User: The target is a polyketide cyclase/dehydrase/lipid transport protein from Thermosporothrix, possibly just one domain: MAQTAFSQDILIAAPPQKVRSFFARMENLPLIHPLILNVQYVKTTCTEDQVPVQHYRVRDRMRLGPLLLTFTYRVQMLENAEGDLVFETFQSPRIYLFNTTRFLPHPSGTRVTEQVDIDAPRLLLQVVRDQGKQAHWQMLANMKRVLETGNGTEQKSAE

The starting design is a 68-residue minibinder: DDDDDEVVSWLTREFRRIFRENGKGEGEAAAALALFLKEVEEAADEDGRISSERLSSLLSFFFYYFLR

Co-folded model of the target and the binder:
Amino acid sequence: MAQTAFSQDILIAAPPQKVRSFFARMENLPLIHPLILNVQYVKTTCTEDQVPVQHYRVRDRMRLGPLLLTFTYRVQMLENAEGDLVFETFQSPRIYLFNTTRFLPHPSGTRVTEQVDIDAPRLLLQVVRDQGKQAHWQMLANMKRVLETGNGTEQKSAE
Amino acid sequence: DDDDDEVVSWLTREFRRIFRENGKGEGEAAAALALFLKEVEEAADEDGRISSERLSSLLSFFFYYFLR
Repeated sequence: MAQTAFSQDILIAAPPQKVRSFFARMENLPLIHPLILNVQYVKTTCTEDQVPVQHYRVRDRMRLGPLLLTFTYRVQMLENAEGDLVFETFQSPRIYLFNTTRFLPHPSGTRVTEQVDIDAPRLLLQVVRDQGKQAHWQMLANMKRVLETGNGTEQKSAE
Repeated sequence: DDDDDEVVSWLTREFRRIFRENGKGEGEAAAALALFLKEVEEAADEDGRISSERLSSLLSFFFYYFLR
């Protein structure tokens, strides 16, 4: 087993609550994440402090050279006391990701920061980090495009 | 240790599945996996780590060679 990490940030021209609400719905992830095929809600549990924990089963793909591999893994999501979204991913074989995503107010909207800590087998460590970082960057960029297009070009006549 | 066994088990299942999907037998999948693991061990650094690029290149080589 070995450990690594990555972090990324992006500026989105939308209010923090809107950005957080979009990202907090795991059902939105297939719309923005290049590798996720579907997300299935499983159950909600609570921590001892009564914080709801959402449990999902996720099916996605990974490219290894010429191979396109399909994986099913578990994700647990919660909102911590600071308003961050925390995601824990449990993927065979012994791949674990701990993602903390923050939604910081900015004069131009929201600065989204993502910190991802990775535990994985040594053989897979660098491909998991590199593909994960690339996929998550594309996901953040797609979310920016979706939210800014809806916010900046759409008439808000519907109430 | 337990990590290596679980990775090898996962790779065994994936190689069998992919070879079967391409009309190849389990013997061919096992031979490809054995050679792949040997090459990975030789390419890994002293910590047992291998770059994404190197791992992808090895996979490309072995699947191209065995699945054509």

How does it sit?

Expert: It has three helices. The first runs along the target's Met1, Arg94, Pro121 and a nonpolar strand surface including Leu67 and Leu69. The second helix and following loop meet target Arg122, Leu123 and Leu125, while the third reaches Leu64, Pro66, Val127 and Asp130. All structures and binding effects here are computed from modelled interfaces, not measured. Each step is compared with the reference, the best design so far.

User: The first step changes the binder's serine 52 to leucine and leucine 59 to tyrosine. Ser52 hydrogen-bonds to target Asp130 and the backbone of Gln126 and Val127; Leu59 rests on target Leu64. What happens?

Expert: The pair is predicted to weaken binding greatly, leaving no reliable pose. Losing the hydroxyl or adding a bulky ring could be responsible.

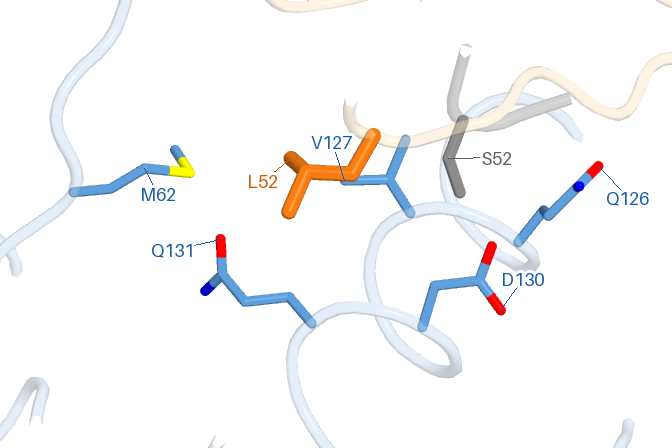
Serine 52 to leucine near target Gln126, Val127 and Asp130, with the old side chain gray, the new orange and target residues blue. Only one of the repeated predictions is pictured each time, with dashes for its possible hydrogen bonds; the text goes by what most predictions agree on, which may be fewer bonds.

User: What about glutamate 6 to aspartate with arginine 49 to phenylalanine? Glu6 forms a salt bridge with target Arg94, and Arg49 lies against target Leu125.

Expert: This is predicted to be harmless, but the reference stays. Phe49 contacts target Ala2, Arg122 and Leu125, while binder Asp6 and Asp3 both lose the bridge to Arg94. Gains and losses may cancel.

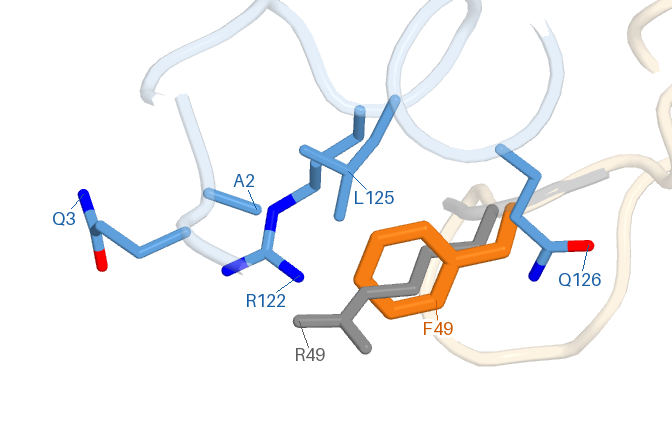
Arginine 49 to phenylalanine near target Ala2, Arg122 and Leu125.

User: And arginine 17 to glutamate with leucine 55 to glutamine? Arg17 grazes target Leu69; Leu55 sits on target Val127.

Expert: Together they are computed to be very unfavorable, and the pose becomes uncertain. A polar amide may suit valine poorly, though the charge reversal could also matter.

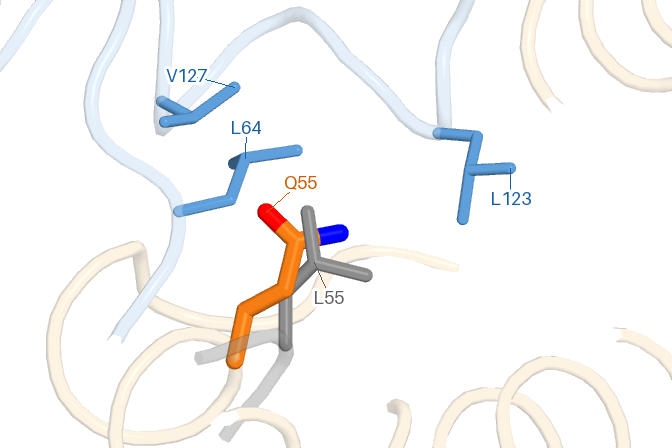
Leucine 55 to glutamine near target Leu64, Leu123 and Val127.

User: What does leucine 59 to alanine do alone, at the contact with target Leu64?

Expert: It is predicted to strengthen binding and becomes the reference. Ala59 still meets Leu64. Binder Val7 gains target Leu124, and Glu14 gains target Leu69 and a hydrogen bond to Thr70's backbone, although Glu6 loses its salt bridge. A smaller side chain may let the helices settle closer.

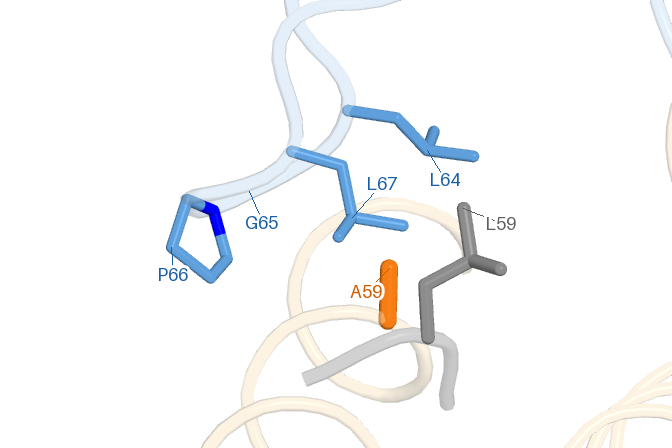
Leucine 59 to alanine near target Leu64 and Leu67.

User: And alanine 59 to glutamine, still facing target Leu64?

Expert: That is predicted to be severely harmful, with no dependable pose. This spot probably wants something small and nonpolar, which also fits the earlier result with tyrosine.

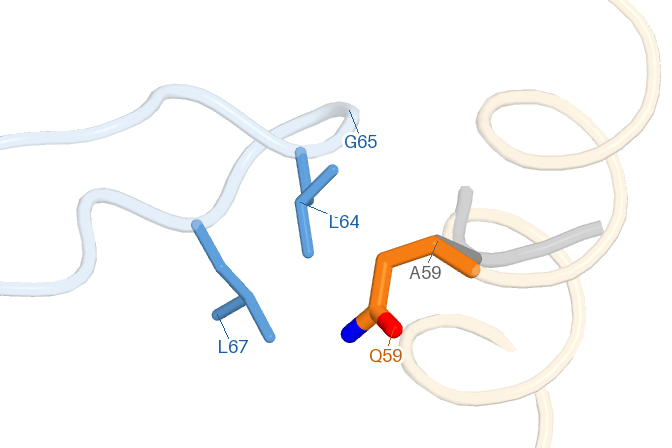
Alanine 59 to glutamine near target Leu64 and Leu67.

User: Ile18 leans on target Leu67. How does isoleucine 18 to methionine fare?

Expert: The mutation is computed to be unfavorable. Met18 keeps Leu67 and binder Glu6 regains its bridge, but Glu14 and Arg17 lose hydrogen bonds to the target backbone at Thr70 and Leu68. The longer chain may disturb the helix's fit along the strand.

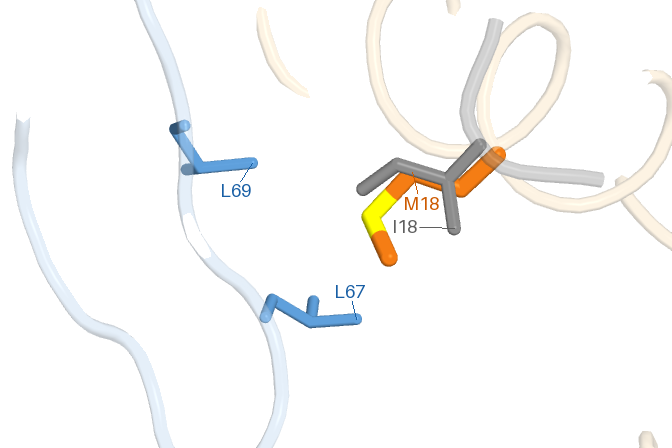
Isoleucine 18 to methionine near target Leu67 and Leu69.

User: Consider glutamate 6 to phenylalanine with isoleucine 50 to arginine. Glu6 lies along target Arg94; Ile50 brushes target Leu123 and Gln126.

Expert: The step is predicted to weaken binding sharply, and no clear pose emerges. It removes an acid beside arginine and puts a charge beside leucine; either could be costly.

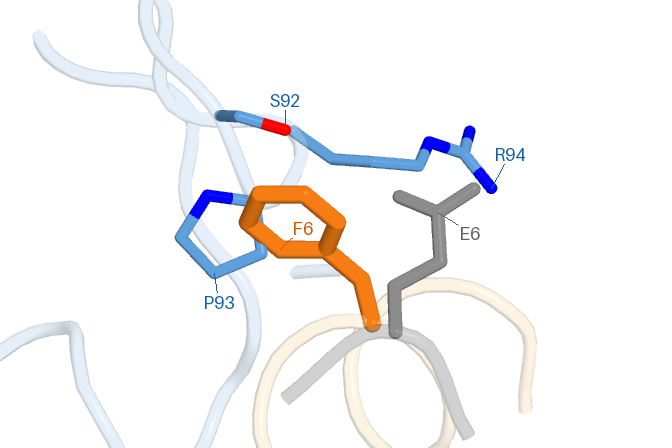
Glutamate 6 to phenylalanine, overlaid on the earlier pose, near target Pro93 and Arg94.

User: What of aspartate 3 to glutamate with isoleucine 18 to valine? Asp3 binds target Met1 and bridges to Arg94, while Ile18 touches target Leu67.

Expert: The computed effect is neutral, so neither is kept. Glu3 hydrogen-bonds to the target backbone at Met1 and Arg122 and contacts Pro121, giving up Arg94. Val18 retains Leu67, though binder Glu14 loses its bond to target Thr70.

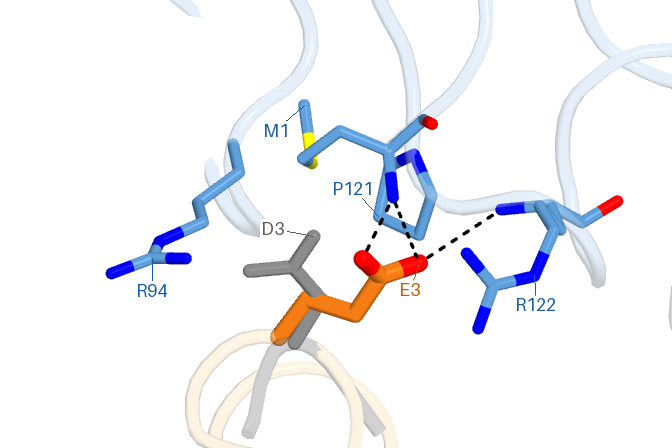
Aspartate 3 to glutamate near target Met1, Arg94, Pro121 and Arg122.

User: Suppose aspartate 3 to glutamate, from those same contacts, comes with arginine 49 to leucine, at target Leu125.

Expert: This combination is predicted to be helpful, and both mutations enter the reference. Glu3 again reaches target Met1, Pro121 and Arg122. Leu49 lies against target Arg122 and Leu125, while binder Val7 loses target Leu124. Extra reach and less positive charge near Arg122 are plausible reasons, but neither mutation is isolated.

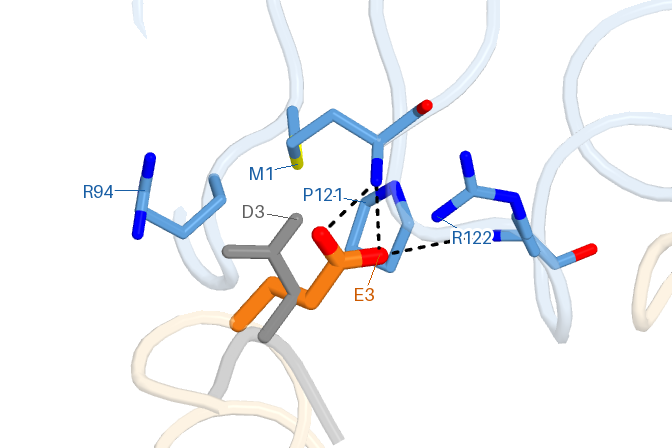
Aspartate 3 to glutamate beside target Met1, Pro121 and Arg122.

User: Next is aspartate 47 to tyrosine with isoleucine 50 to histidine. Asp47's backbone hydrogen-bonds to target Arg122, and Ile50 contacts target Leu123.

Expert: These are computed to be highly unfavorable, without a trustworthy pose. Both steps placing a polar residue at 50 fare badly, suggesting that Leu123 wants a nonpolar partner, though each includes another mutation.

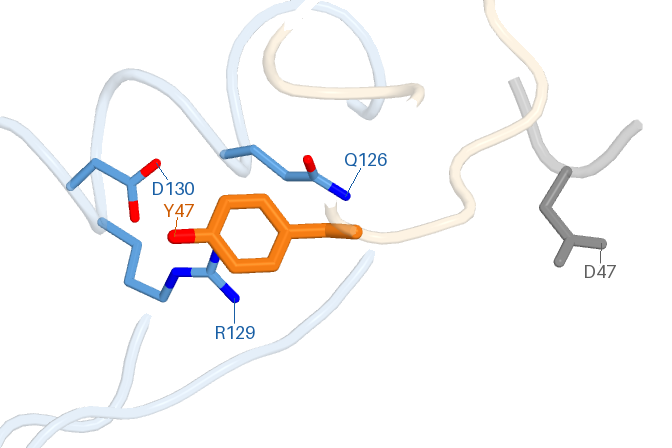
Aspartate 47 to tyrosine, overlaid on the earlier pose, near target Gln126, Arg129 and Asp130.

User: How about aspartate 47 to glutamate, at that backbone bond, with serine 60 to glutamate? Ser60 only skims target Gly65 and Pro66.

Expert: Predicted binding is essentially unchanged, and the reference stands. Glu47 preserves the bond, which needs no particular side-chain atom. Glu60 rests on Pro66 and binder Val7 recovers target Leu124, without evident benefit.

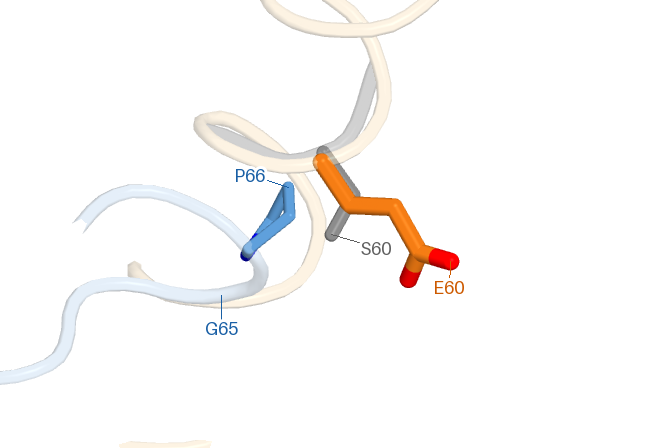
Serine 60 to glutamate near target Gly65 and Pro66.

User: And aspartate 2 to leucine with leucine 11 to asparagine? Asp2 lightly touches target Arg94, as Leu11 does target Leu69 and Leu123.

Expert: They are predicted to be very harmful, leaving the pose unresolved. Such faint contacts don't explain it; Leu11 may support the binder's own core.

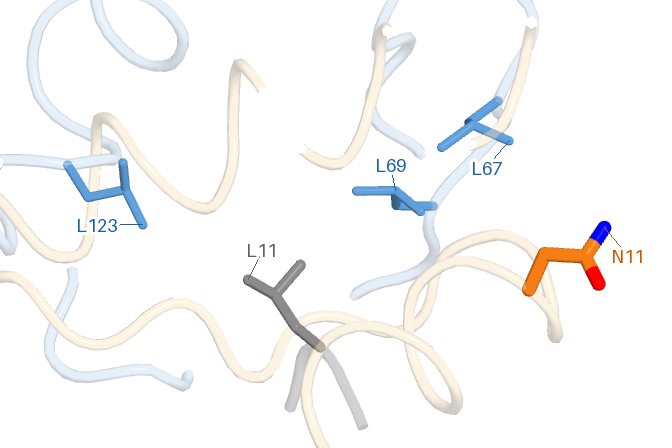
Leucine 11 to asparagine, overlaid on the earlier pose, near target Leu67, Leu69 and Leu123.

User: Take glutamate 6 to asparagine with glutamate 14 to lysine. Glu6 contacts target Pro93 and Arg94, bonding to the latter's backbone. Glu14 touches target Leu69 and hydrogen-bonds to Thr70's backbone and side chain.

Expert: The pair is predicted to weaken binding drastically, with no convincing pose. Lysine cannot accept hydrogen bonds as glutamate does, and asparagine is shorter and uncharged, so either site may suffer.

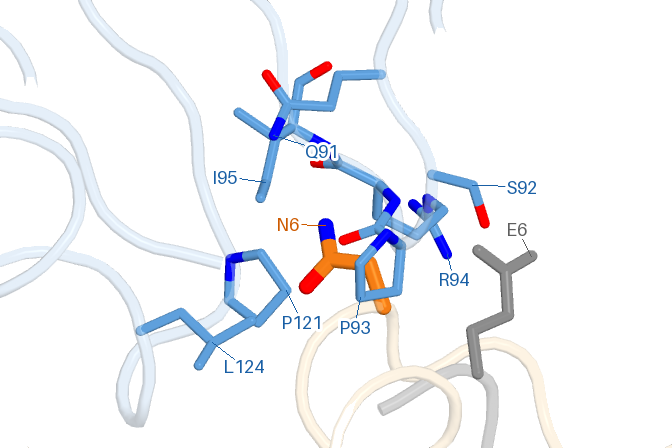
Glutamate 6 to asparagine, overlaid on the earlier pose, near target Pro93 and Arg94.

User: What about aspartate 4 to phenylalanine with glutamate 14 to glutamine? Asp4 has no stable target contact; Glu14 holds target Leu69 and Thr70.

Expert: This step is computed to be favorable and supplies the new reference. Phe4 covers target Leu123, while Gln14 keeps Leu69 and the Thr70 backbone bond, losing the side-chain bond. Binder Val7, Trp10 and Ser60 gain target Leu124, Ser92 and Pro66 respectively, although Glu6 loses Pro93 and Trp10 its bond to Thr70. Burying more of Leu123 may help, but the mutations share the credit.

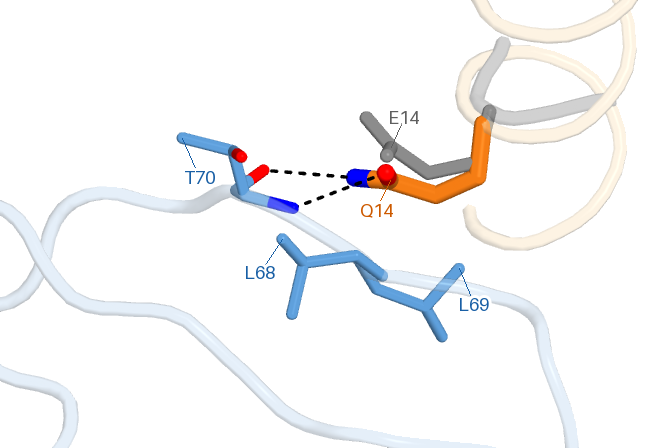
Glutamate 14 to glutamine near target Leu68, Leu69 and Thr70.

User: Glu28 makes no lasting target contact. Does glutamate 28 to valine matter?

Expert: It is predicted to be harmless and isn't retained. Val28 also stays clear of the target, which probably explains the lack of effect.

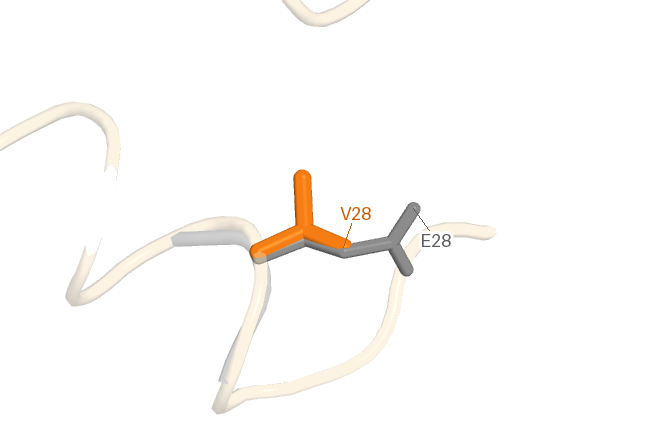
Glutamate 28 to valine, with no target residue close enough to draw.

User: And valine 40 to glutamate with tyrosine 64 to glycine? Binder Val40 meets target Leu123, and binder Tyr64 meets target Pro66.

Expert: A large loss of binding is predicted, and the pose is no longer well defined. Charge against leucine may be costly, and glycine could loosen the helix.

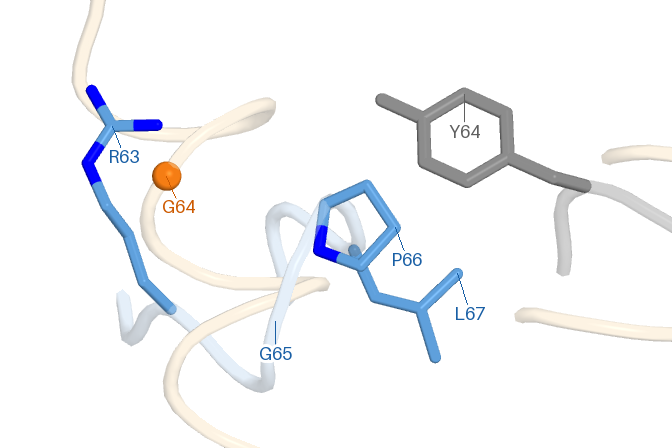
Tyrosine 64 to glycine, overlaid on the earlier pose, near target Pro66 and Leu67.

User: What follows from glycine 48 to methionine with serine 51 to tyrosine? Gly48 grazes target Arg122 and Leu123, and Ser51 target Gln126.

Expert: They are computed to be strongly unfavorable. Both new residues contact Arg122, and Met48 also Leu123, but the binder shifts. Despite fresh contacts with target Leu64, Leu69 and Leu123, binder Glu3 loses its bridge to Arg122, Glu6 loses Arg94 and Trp10 loses Leu124. The bulkier loop may push the first helix out of place.

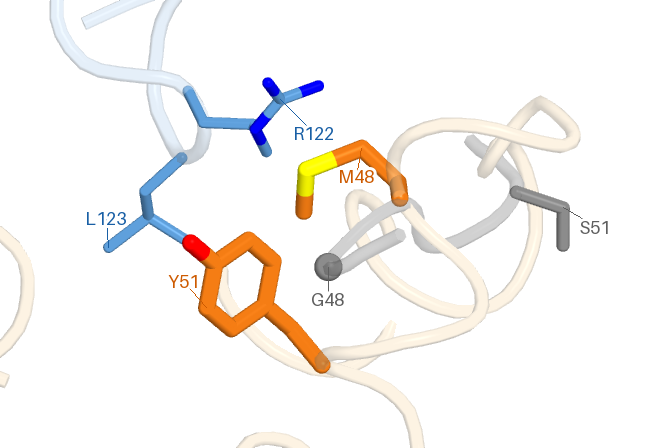
Glycine 48 to methionine and serine 51 to tyrosine near target Arg122 and Leu123, with the old binder overlaid on the new pose.

User: How about tryptophan 10 to phenylalanine with tyrosine 64 to serine? Trp10 contacts target Leu69, Ser92, Pro93 and Leu124; Tyr64 touches target Pro66.

Expert: The result is computed to be neutral, so the reference remains. Phe10 trades Leu124 for target Phe71, while binder Ser64 and Phe63 lose Pro66. A smaller aromatic seems adequate, and the tyrosine looks dispensable.

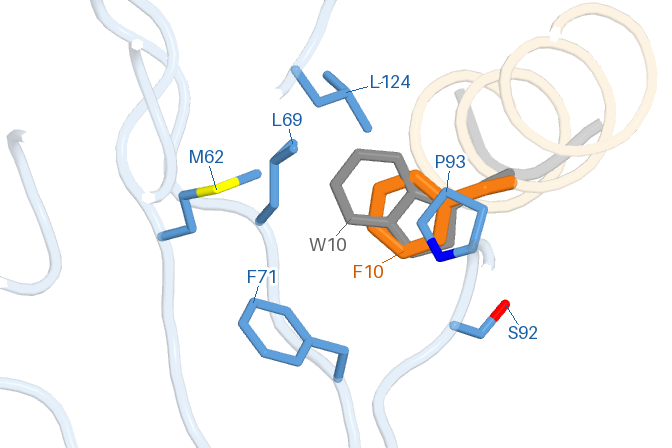
Tryptophan 10 to phenylalanine near target Leu69, Phe71, Pro93 and Leu124.

User: Which design is best overall, and what does this target want?

Expert: The best carries Glu3, Phe4, Gln14, Leu49 and Ala59. It is predicted to bind far better than the start, with a confidently modelled interface: DDEFDEVVSWLTRQFRRIFRENGKGEGEAAAALALFLKEVEEAADEDGLISSERLSSLASFFFYYFLR

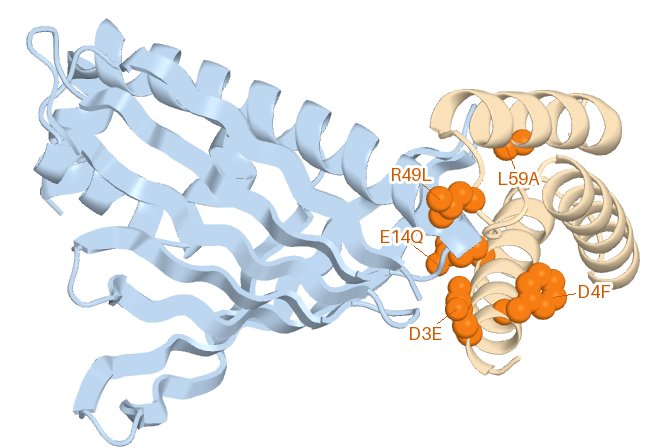
The final complex, with the target pale blue, the binder pale orange and side chains differing from the start as orange spheres.

The predictions favor nonpolar cover for the target's leucine-rich surface: binder Phe4, Val40 and Ile50 on Leu123, Leu49 on Leu125, and Leu55 on Leu64 and Val127. They also favor an aromatic at binder position 10, a compact branched residue at 18 against target Leu67, and a small one at 59 against target Leu64.

Polar contacts frame that surface: binder Glu3 with target Met1 and Arg122, an acid at 6 beside Arg94, Gln14 and Arg17 with the strand backbone, and Ser52 with Asp130.

The predictions disfavor glutamine at 59 and methionine at 18. Less certainly, since these mutations come in pairs, they argue against polar residues at 11, 40, 50 and 55, lysine at 14, and bulk at 48, 51 and 52.